# Substitutions in a minibinder against a Streptomyces protein

Our target was a fibronectin type III-like domain-containing protein from Streptomyces.

Target sequence: MDCPTHSSRCFDEARPAPSVARDTITAHLLVGNSGEREGETVVQLYVRDEAASVVRPVRQLVDLARVRLAPGESRSLAFSVPLERLQYTLPDGSRGFEASDITIQGAFAADDVRCHETVPAPAAIHP

Starting minibinder: PYLKLKDKDGNEVEVPFKDLKPTSSIVEKKSDGTVIIKFEDKDGVIYYFESPVNGFFYLILIL

Folding the sequences together gives this model.
């Protein structure tokens, strides 16, 4: 049995690809240590709304996990983030979310993005 | 489930996650800090991943 301390437990083979469902963003990341020394890092998940109507096209840090890996070790991390985490304040002061595509980024820091994938967000579209 | 990696010719390929050996190694560290990481599958076939920032850690979305 493998029970990681962060929200992820085990790799979800049924839905490995990043996706945006009705109320949840899911993504799986493989983090590994290809160096010769044990180390610790923080895996960060960012989301950017590619069709956002706001003038500042910012991405949001929506989850993270700290991992310690031995040399050569790799680990699968599952992230499941409520879609409400992407809501932002609209010009009229309400909370909302507008999207047609979502870019999901795996990173070790805000300026250290290591992988990304853009997926459709049909559940995030509000007529 | 799979990873998007590169073959020896630089072409993007989809590699089944379960076919990869659990080990990897750094084969190149570019001057801009980008690292090239080598993966090997169970048949001995070599694949590469370009990590855009220096360091020993890599991070790949599983698809």
């Amino acid at each position: 049995m493998d029970c990681p301390t962060h929200s992820s437990r085990c790799f979800d083979e049924a839905r490995p690809a990043p996706s945006v469902a009705r109320d949840t963003i899911t993504a799986h990341l493989l983090v590994g240590n290809s160096g010769e020394r044990e180390g610790e890092t923080v895996v960060q998940l960012y989301v950017r709304d590619e069709a956002a109507s706001v003038v500042r096209p910012v991405r949001q840090l929506v989850d993270l996990a700290r991992v310690r890996l031995a040399p050569g070790e790799s680990r699968s991390l599952a992230f499941s983030v409520p879609l409400e985490r992407l809501q932002y304040t609209l010009p009229d002061g309400s909370r909302g979310f507008e999207a047609s595509d979502i870019t999901i980024q795996g990173a070790f820091a805000a300026d250290d993005v290591r992988c990304h994938e853009t997926v459709p967000a049909p559940a995030a579209i509000h007529p | 489930p799979y990873l998007k990696l590169k073959d020896k010719d630089g072409n993007e390929v989809e590699v089944p996650f379960k076919d990869l050996k659990p080990t990897s190694s750094i084969v190149e560290k570019k001057s801009d800090g980008t690292v090239i990481i080598k993966f090997e599958d169970k048949d001995g076939v070599i694949y590469y991943f370009e990590s855009p920032v220096n360091g020993f850690f890599y991070l790949i979305l599983i698809l």

Every structure and binding change here was predicted by computation, and none was observed in an experiment.

## P1L, I26V and F56G

Together, P1L, I26V and F56G greatly improved predicted binding, and this variant became our reference, the design to beat. Binder loop residue 1 moved from target Phe11 and Pro16 to His28, while binder Val26 still touched target Ser34. Gly56 kept its backbone hydrogen bonds to that serine, and nearby binder Asn54 gained contacts with target Phe108 and Asp112. Glycine may have let this loop settle, though its share was not isolated.

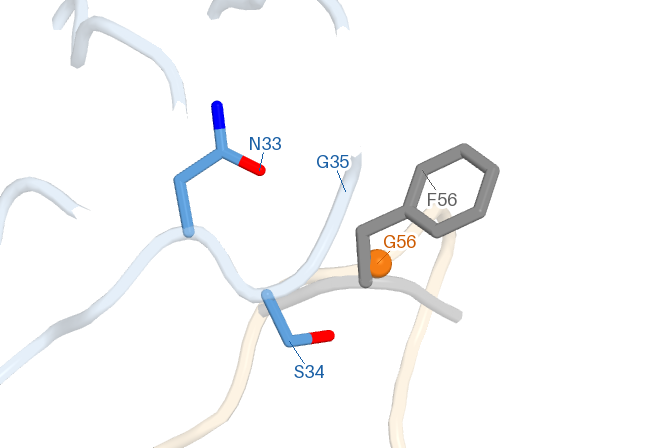
F56G beside target Asn33, Ser34 and Gly35, with the old side chain gray, the new residue orange and the target blue. In every panel, a dashed line is a polar contact in that particular model; the text follows the consensus of the predictions, so the two can differ.

## L1K and F17K

As a pair, L1K and F17K appeared to strongly disfavor modelled binding. Binder Phe17 had rested on target Leu30 and Ser76. Now the pose shifted and both loop lysines engaged target Glu117, Lys17 through a salt bridge. That charge pairing apparently could not repay the lost hydrophobic packing.

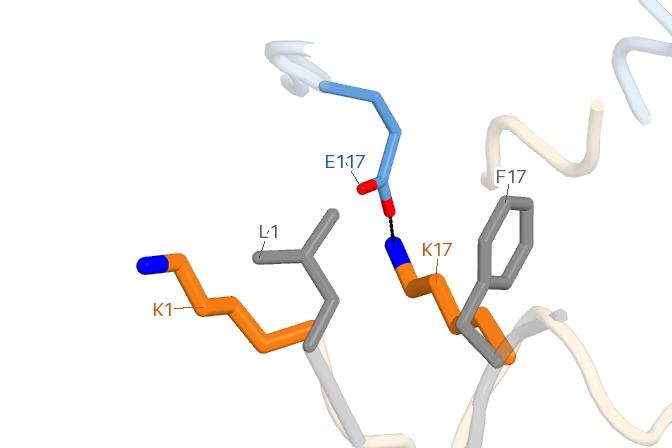
F17K and L1K near target Glu117, with the old binder laid onto the new pose.

## F57V, L59M and I60P

F57V, L59M and I60P made the binder far inferior to the reference in predicted binding. No reliable pose emerged, so we had only the old contacts to go on. In the binder's sixth strand, Phe57 had lain against target Thr41, Leu69 and Phe108, and Leu59 against target Val31 and Val43. Binder Ile60 had paired its backbone with target Leu30, which proline, lacking an amide hydrogen, would probably disrupt.

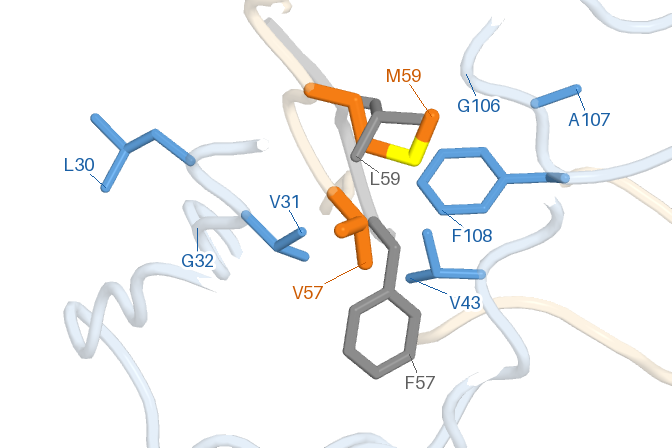
L59M and F57V with target Val31, Val43 and Phe108.

## S24I and L59Q

S24I and L59Q sharply weakened predicted binding and left the placement uncertain. Binder Ser24 had made a backbone hydrogen bond from its loop to target Gly72. Binder Leu59 had occupied a hydrophobic pocket including target Leu29, Val31 and Cys115, where a polar glutamine would likely be costly to bury.

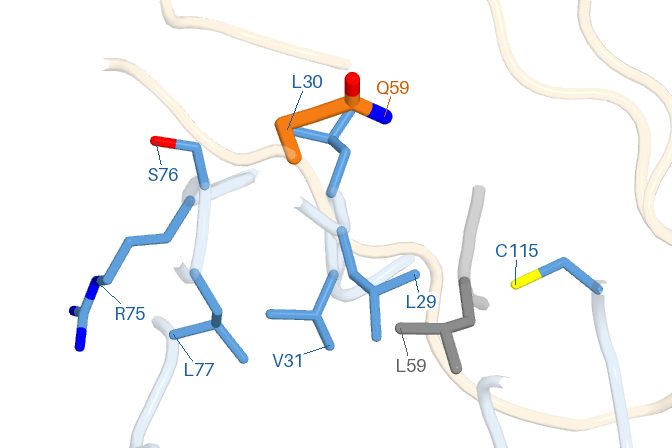
L59Q laid onto the earlier pose, near target Leu29, Val31 and Cys115.

## G56S and L59R

Taken together, G56S and L59R appeared to disfavor computed binding heavily. Again we had no dependable complex. Serine may have restricted the binder loop beside target Ser34, but the likelier problem was a long, charged arginine in the greasy pocket that had held binder Leu59.

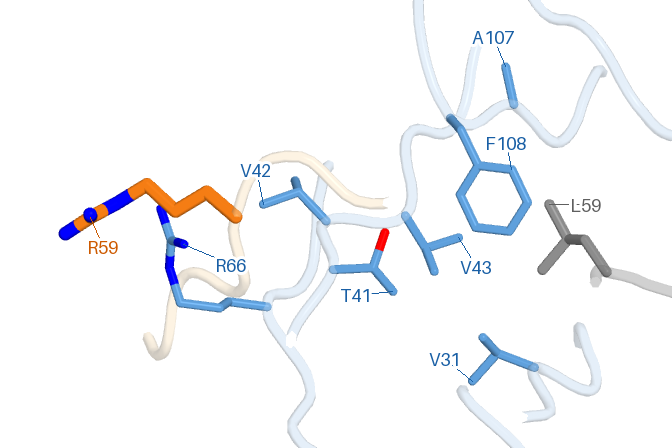
L59R laid onto the earlier pose, near target Val31, Val43 and Phe108.

## G56H and Y58N

With G56H and Y58N, expected binding fell far below the reference, and the binder could not be placed with confidence. Its Tyr58 had paired with the backbone of target Gly32 and leaned on target Ser34. Asparagine offers less surface and suits strands poorly, while histidine may have strained the preceding loop.

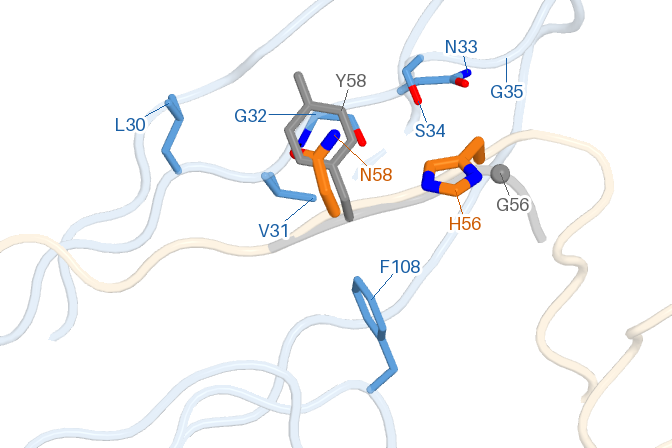
Y58N and G56H along target Gly32, Asn33 and Ser34.

## Y58Q and L59Y

Y58Q and L59Y greatly weakened modelled binding, yielding no trustworthy pose. One substitution removed the ring lying over target Gly32 and Ser34. The other replaced the binder's pocket leucine with a hydroxyl-bearing ring, plausibly too bulky and polar for that space.

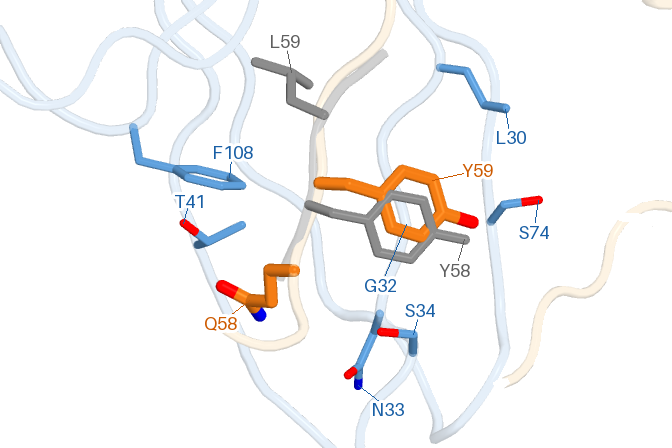
L59Y and Y58Q with target Gly32, Ser34 and Phe108.

## L1P, S51P and Y58F

As a set, L1P, S51P and Y58F appeared to disfavor predicted binding. Binder Phe58 preserved the tyrosine's contacts, but Pro1 lost hold of target His28. Binder residue 51 had no lasting target contact either way. Proline there may have distorted the fifth strand, since neighboring Pro52 lost its hydrogen bond to target Arg114.

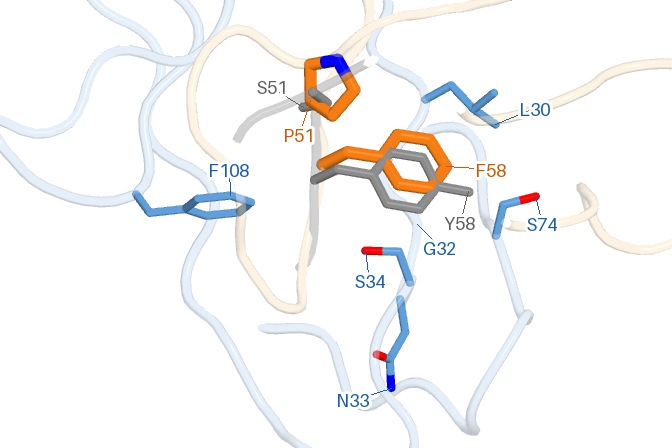
Y58F and S51P with target Gly32, Ser34 and Phe108.

## V53Y and G56Q

V53Y and G56Q left the binder inferior to the reference in computed binding. Binder Tyr53 found no steady partner, while Gln56 added hydrogen bonds to target Asn33, Gly35 and Arg37. However, binder Pro52 lost its bond to target Arg114, and binder Asn54 left target Phe108. The new bonds perhaps did not cover the cost of rearranging the loop.

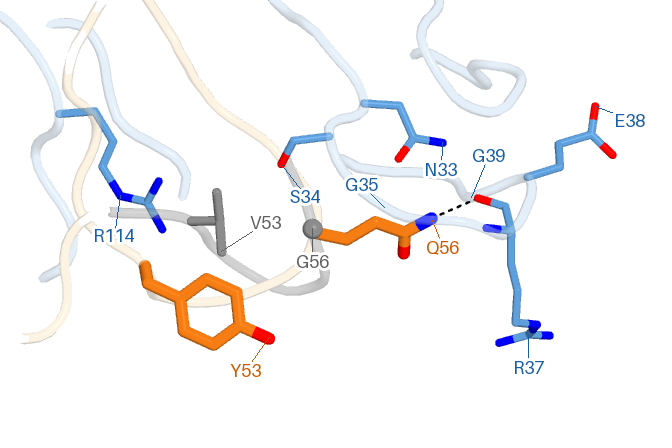
G56Q and V53Y with target Asn33, Gly35, Arg37 and Arg114.

## V45N and Y58F

V45N and Y58F improved predicted binding, and both were carried into the new reference. Binder residue 45, in the fifth strand, made no steady target contact, and Phe58 met target Gly32 and Ser34 as tyrosine had. The contacts did not explain the gain. It did suggest that the prolines, rather than Y58F, had burdened the earlier variant containing all three.

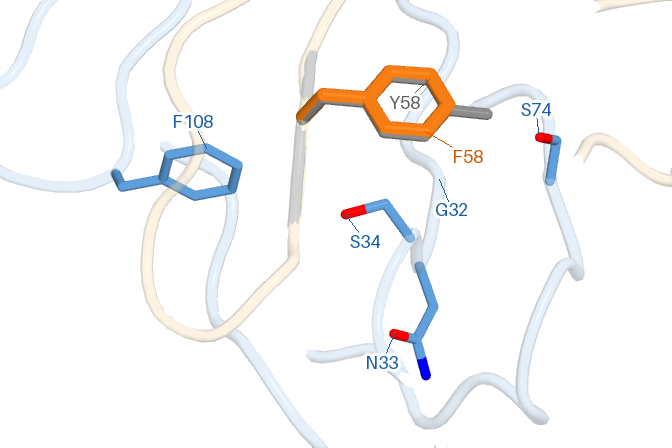
Y58F beside target Gly32, Asn33 and Ser34.

## V26Q, F39Y and L59F

In combination, V26Q, F39Y and L59F appeared to strongly disfavor modelled binding, and no convincing pose remained. Binder strand residues Val26 and Phe39 had touched target Ser34 and Leu30, respectively, and both became more polar. Binder residue 59 stayed hydrophobic, so its shape may have mattered too, though we could not separate these effects.

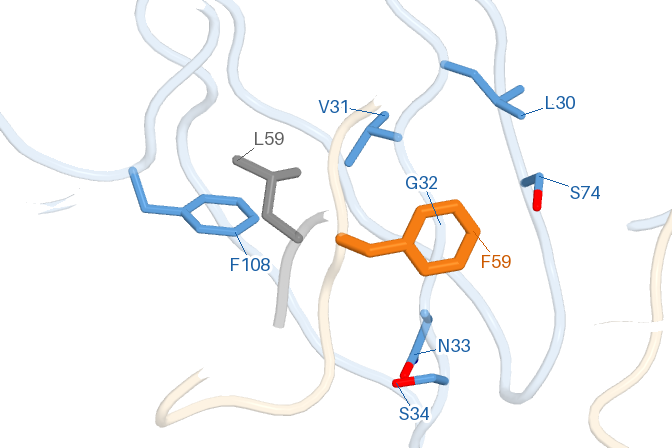
L59F with target Leu30, Val31 and Phe108.

## D19N, T23D and S25E

D19N, T23D and S25E put expected binding below the reference. Binder residues 19 and 25 had no sustained target contact, and residue 23 only grazed target Gly72, before and after. Binder Asn54 slipped off target Phe108 while other contacts formed. Added negative charge might have hurt, but the contacts gave no clear answer.

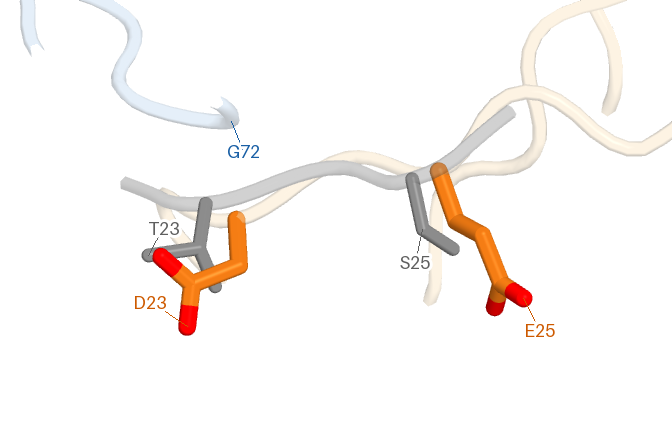
T23D and S25E near target Gly72.

## V53E, F57N and I62S

V53E, F57N and I62S severely weakened predicted binding. Of the broad target patch under binder Phe57, asparagine reached only Phe108. Binder Ser62 kept its backbone bond to target His28 but lost isoleucine's packing there and on target Leu29 and Leu30. Although binder Glu53 gained a backbone bond to target Arg114, hydrogen bonds seemingly could not replace nonpolar surface.

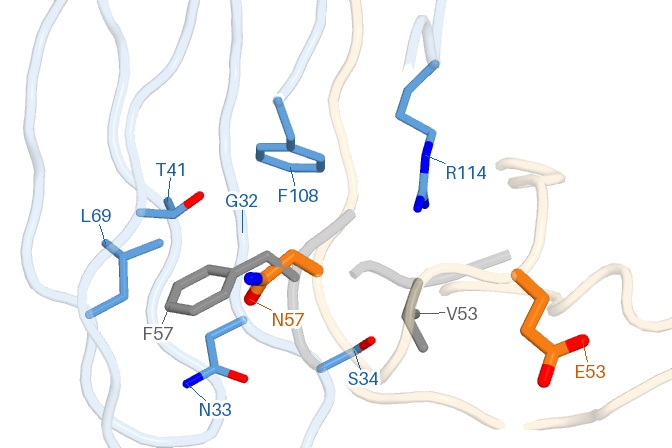
F57N and V53E with target Thr41, Leu69, Phe108 and Arg114.

## P22S and F39L

Taken as a pair, P22S and F39L appeared to disfavor computed binding by a wide margin. In the binder's loop, Ser22 added a hydrogen bond to target Ser74. In its fourth strand, however, Leu39 scarcely reached target Leu30, where phenylalanine had packed. Shorter reach and the loss of proline's rigidity were both plausible costs.

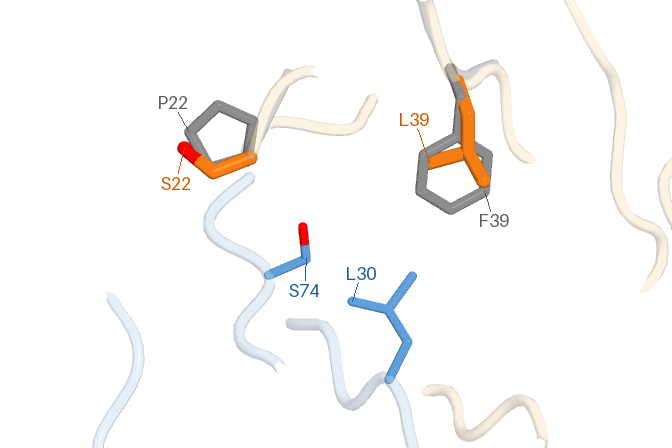
P22S and F39L with target Leu30 and Ser74.

## T23D and S51K

T23D and S51K made the binder much inferior to the reference in predicted binding. Binder Asp23 still just brushed target Gly72. Binder Lys51 came close to target Arg114, and neighboring binder Pro52 stopped packing on that arginine. Like charges may have repelled, though such small contact changes hardly explained so large a drop.

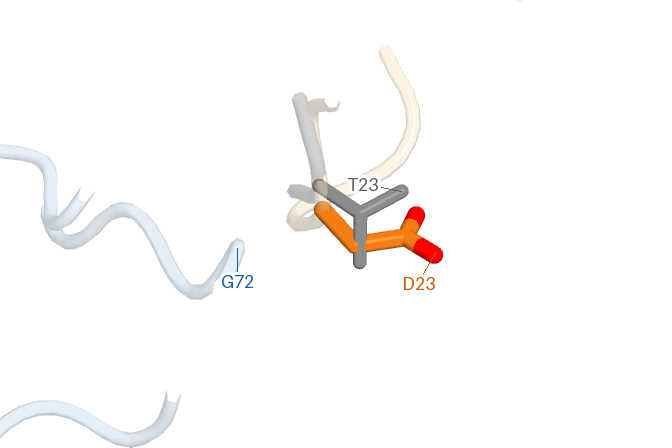
T23D near target Gly72.

## L1S, S24R and F58I

L1S, S24R and F58I greatly weakened modelled binding. Binder residue 1 left target His28, and Arg24 lost the serine's backbone bond to target Gly72. Binder Ile58 stayed paired with target Gly32 but no longer covered Ser34 beyond it. A new salt bridge from binder Lys4 to target Glu117 apparently could not offset these scattered losses.

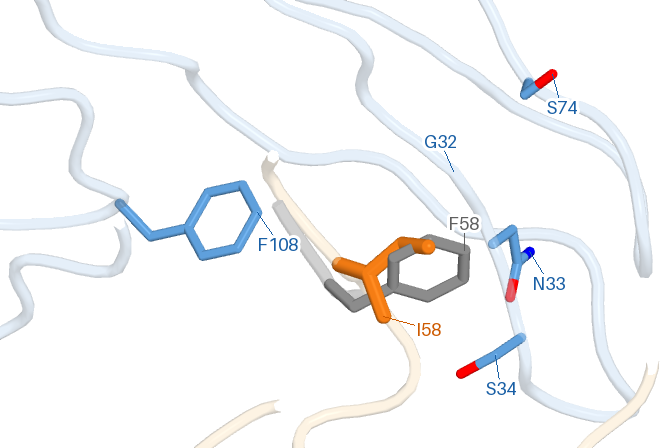
F58I beside target Gly32, Asn33 and Ser34.

## L1P, V53I and N54G

Together, L1P, V53I and N54G appeared to favor predicted binding, and all were kept. Binder Pro1 returned to target Phe11 and Pro16, while Ile53 had no steady partner. Binder Gly54 gave up asparagine's contacts with target Phe108 and Asp112, and took over from binder Pro52 in hydrogen bonding to target Arg114. Glycine's flexibility may have helped, but no substitution could be credited alone.

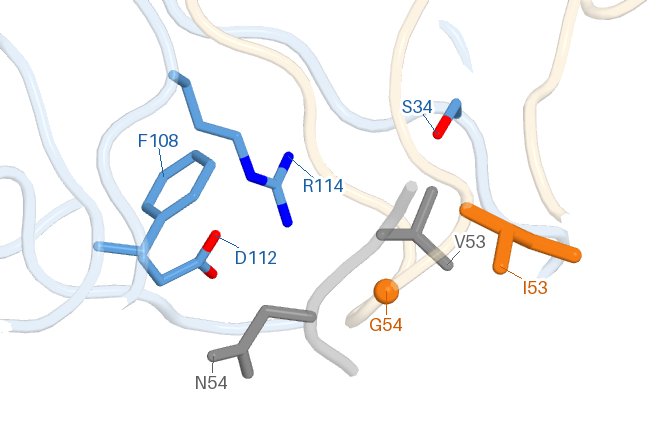
N54G and V53I with target Phe108, Asp112 and Arg114.

## The final design and what the target wants

That last variant was the best overall, with far better predicted binding than the start. It carried I26V, V45N, V53I, N54G, F56G and Y58F, with position 1 back at proline.

Final minibinder: PYLKLKDKDGNEVEVPFKDLKPTSSVVEKKSDGTVIIKFEDKDGNIYYFESPIGGGFFLILIL

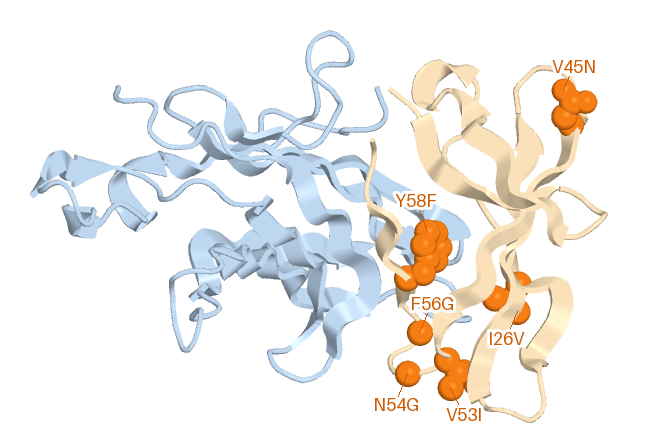
The final complex, with the target pale blue, the binder pale orange and side chains that differ from the start as orange spheres.

The predictions favored a binder that paired its backbone along the target, with binder residues 56, 58, 60 and 62 bonded to target Ser34, Gly32, Leu30 and His28, respectively. On that frame, they favored hydrophobic binder side chains: a broad phenylalanine at 57, a ring at 58, a pocket-fitting leucine at 59 and isoleucines at 60 and 62. Every variant that replaced Leu59 lost a reliable pose, although each carried other substitutions too.

Around this core, the favored binder had Phe17 and Phe39 on target Leu30, the backbones of Pro22 and Ser24 on target Ser74 and Gly72, and glycines at its loop positions 54 and 56. The predictions argued against smaller or polar replacements at the hydrophobic contacts, proline in the pairing strand, and trading packing for salt bridges or extra hydrogen bonds.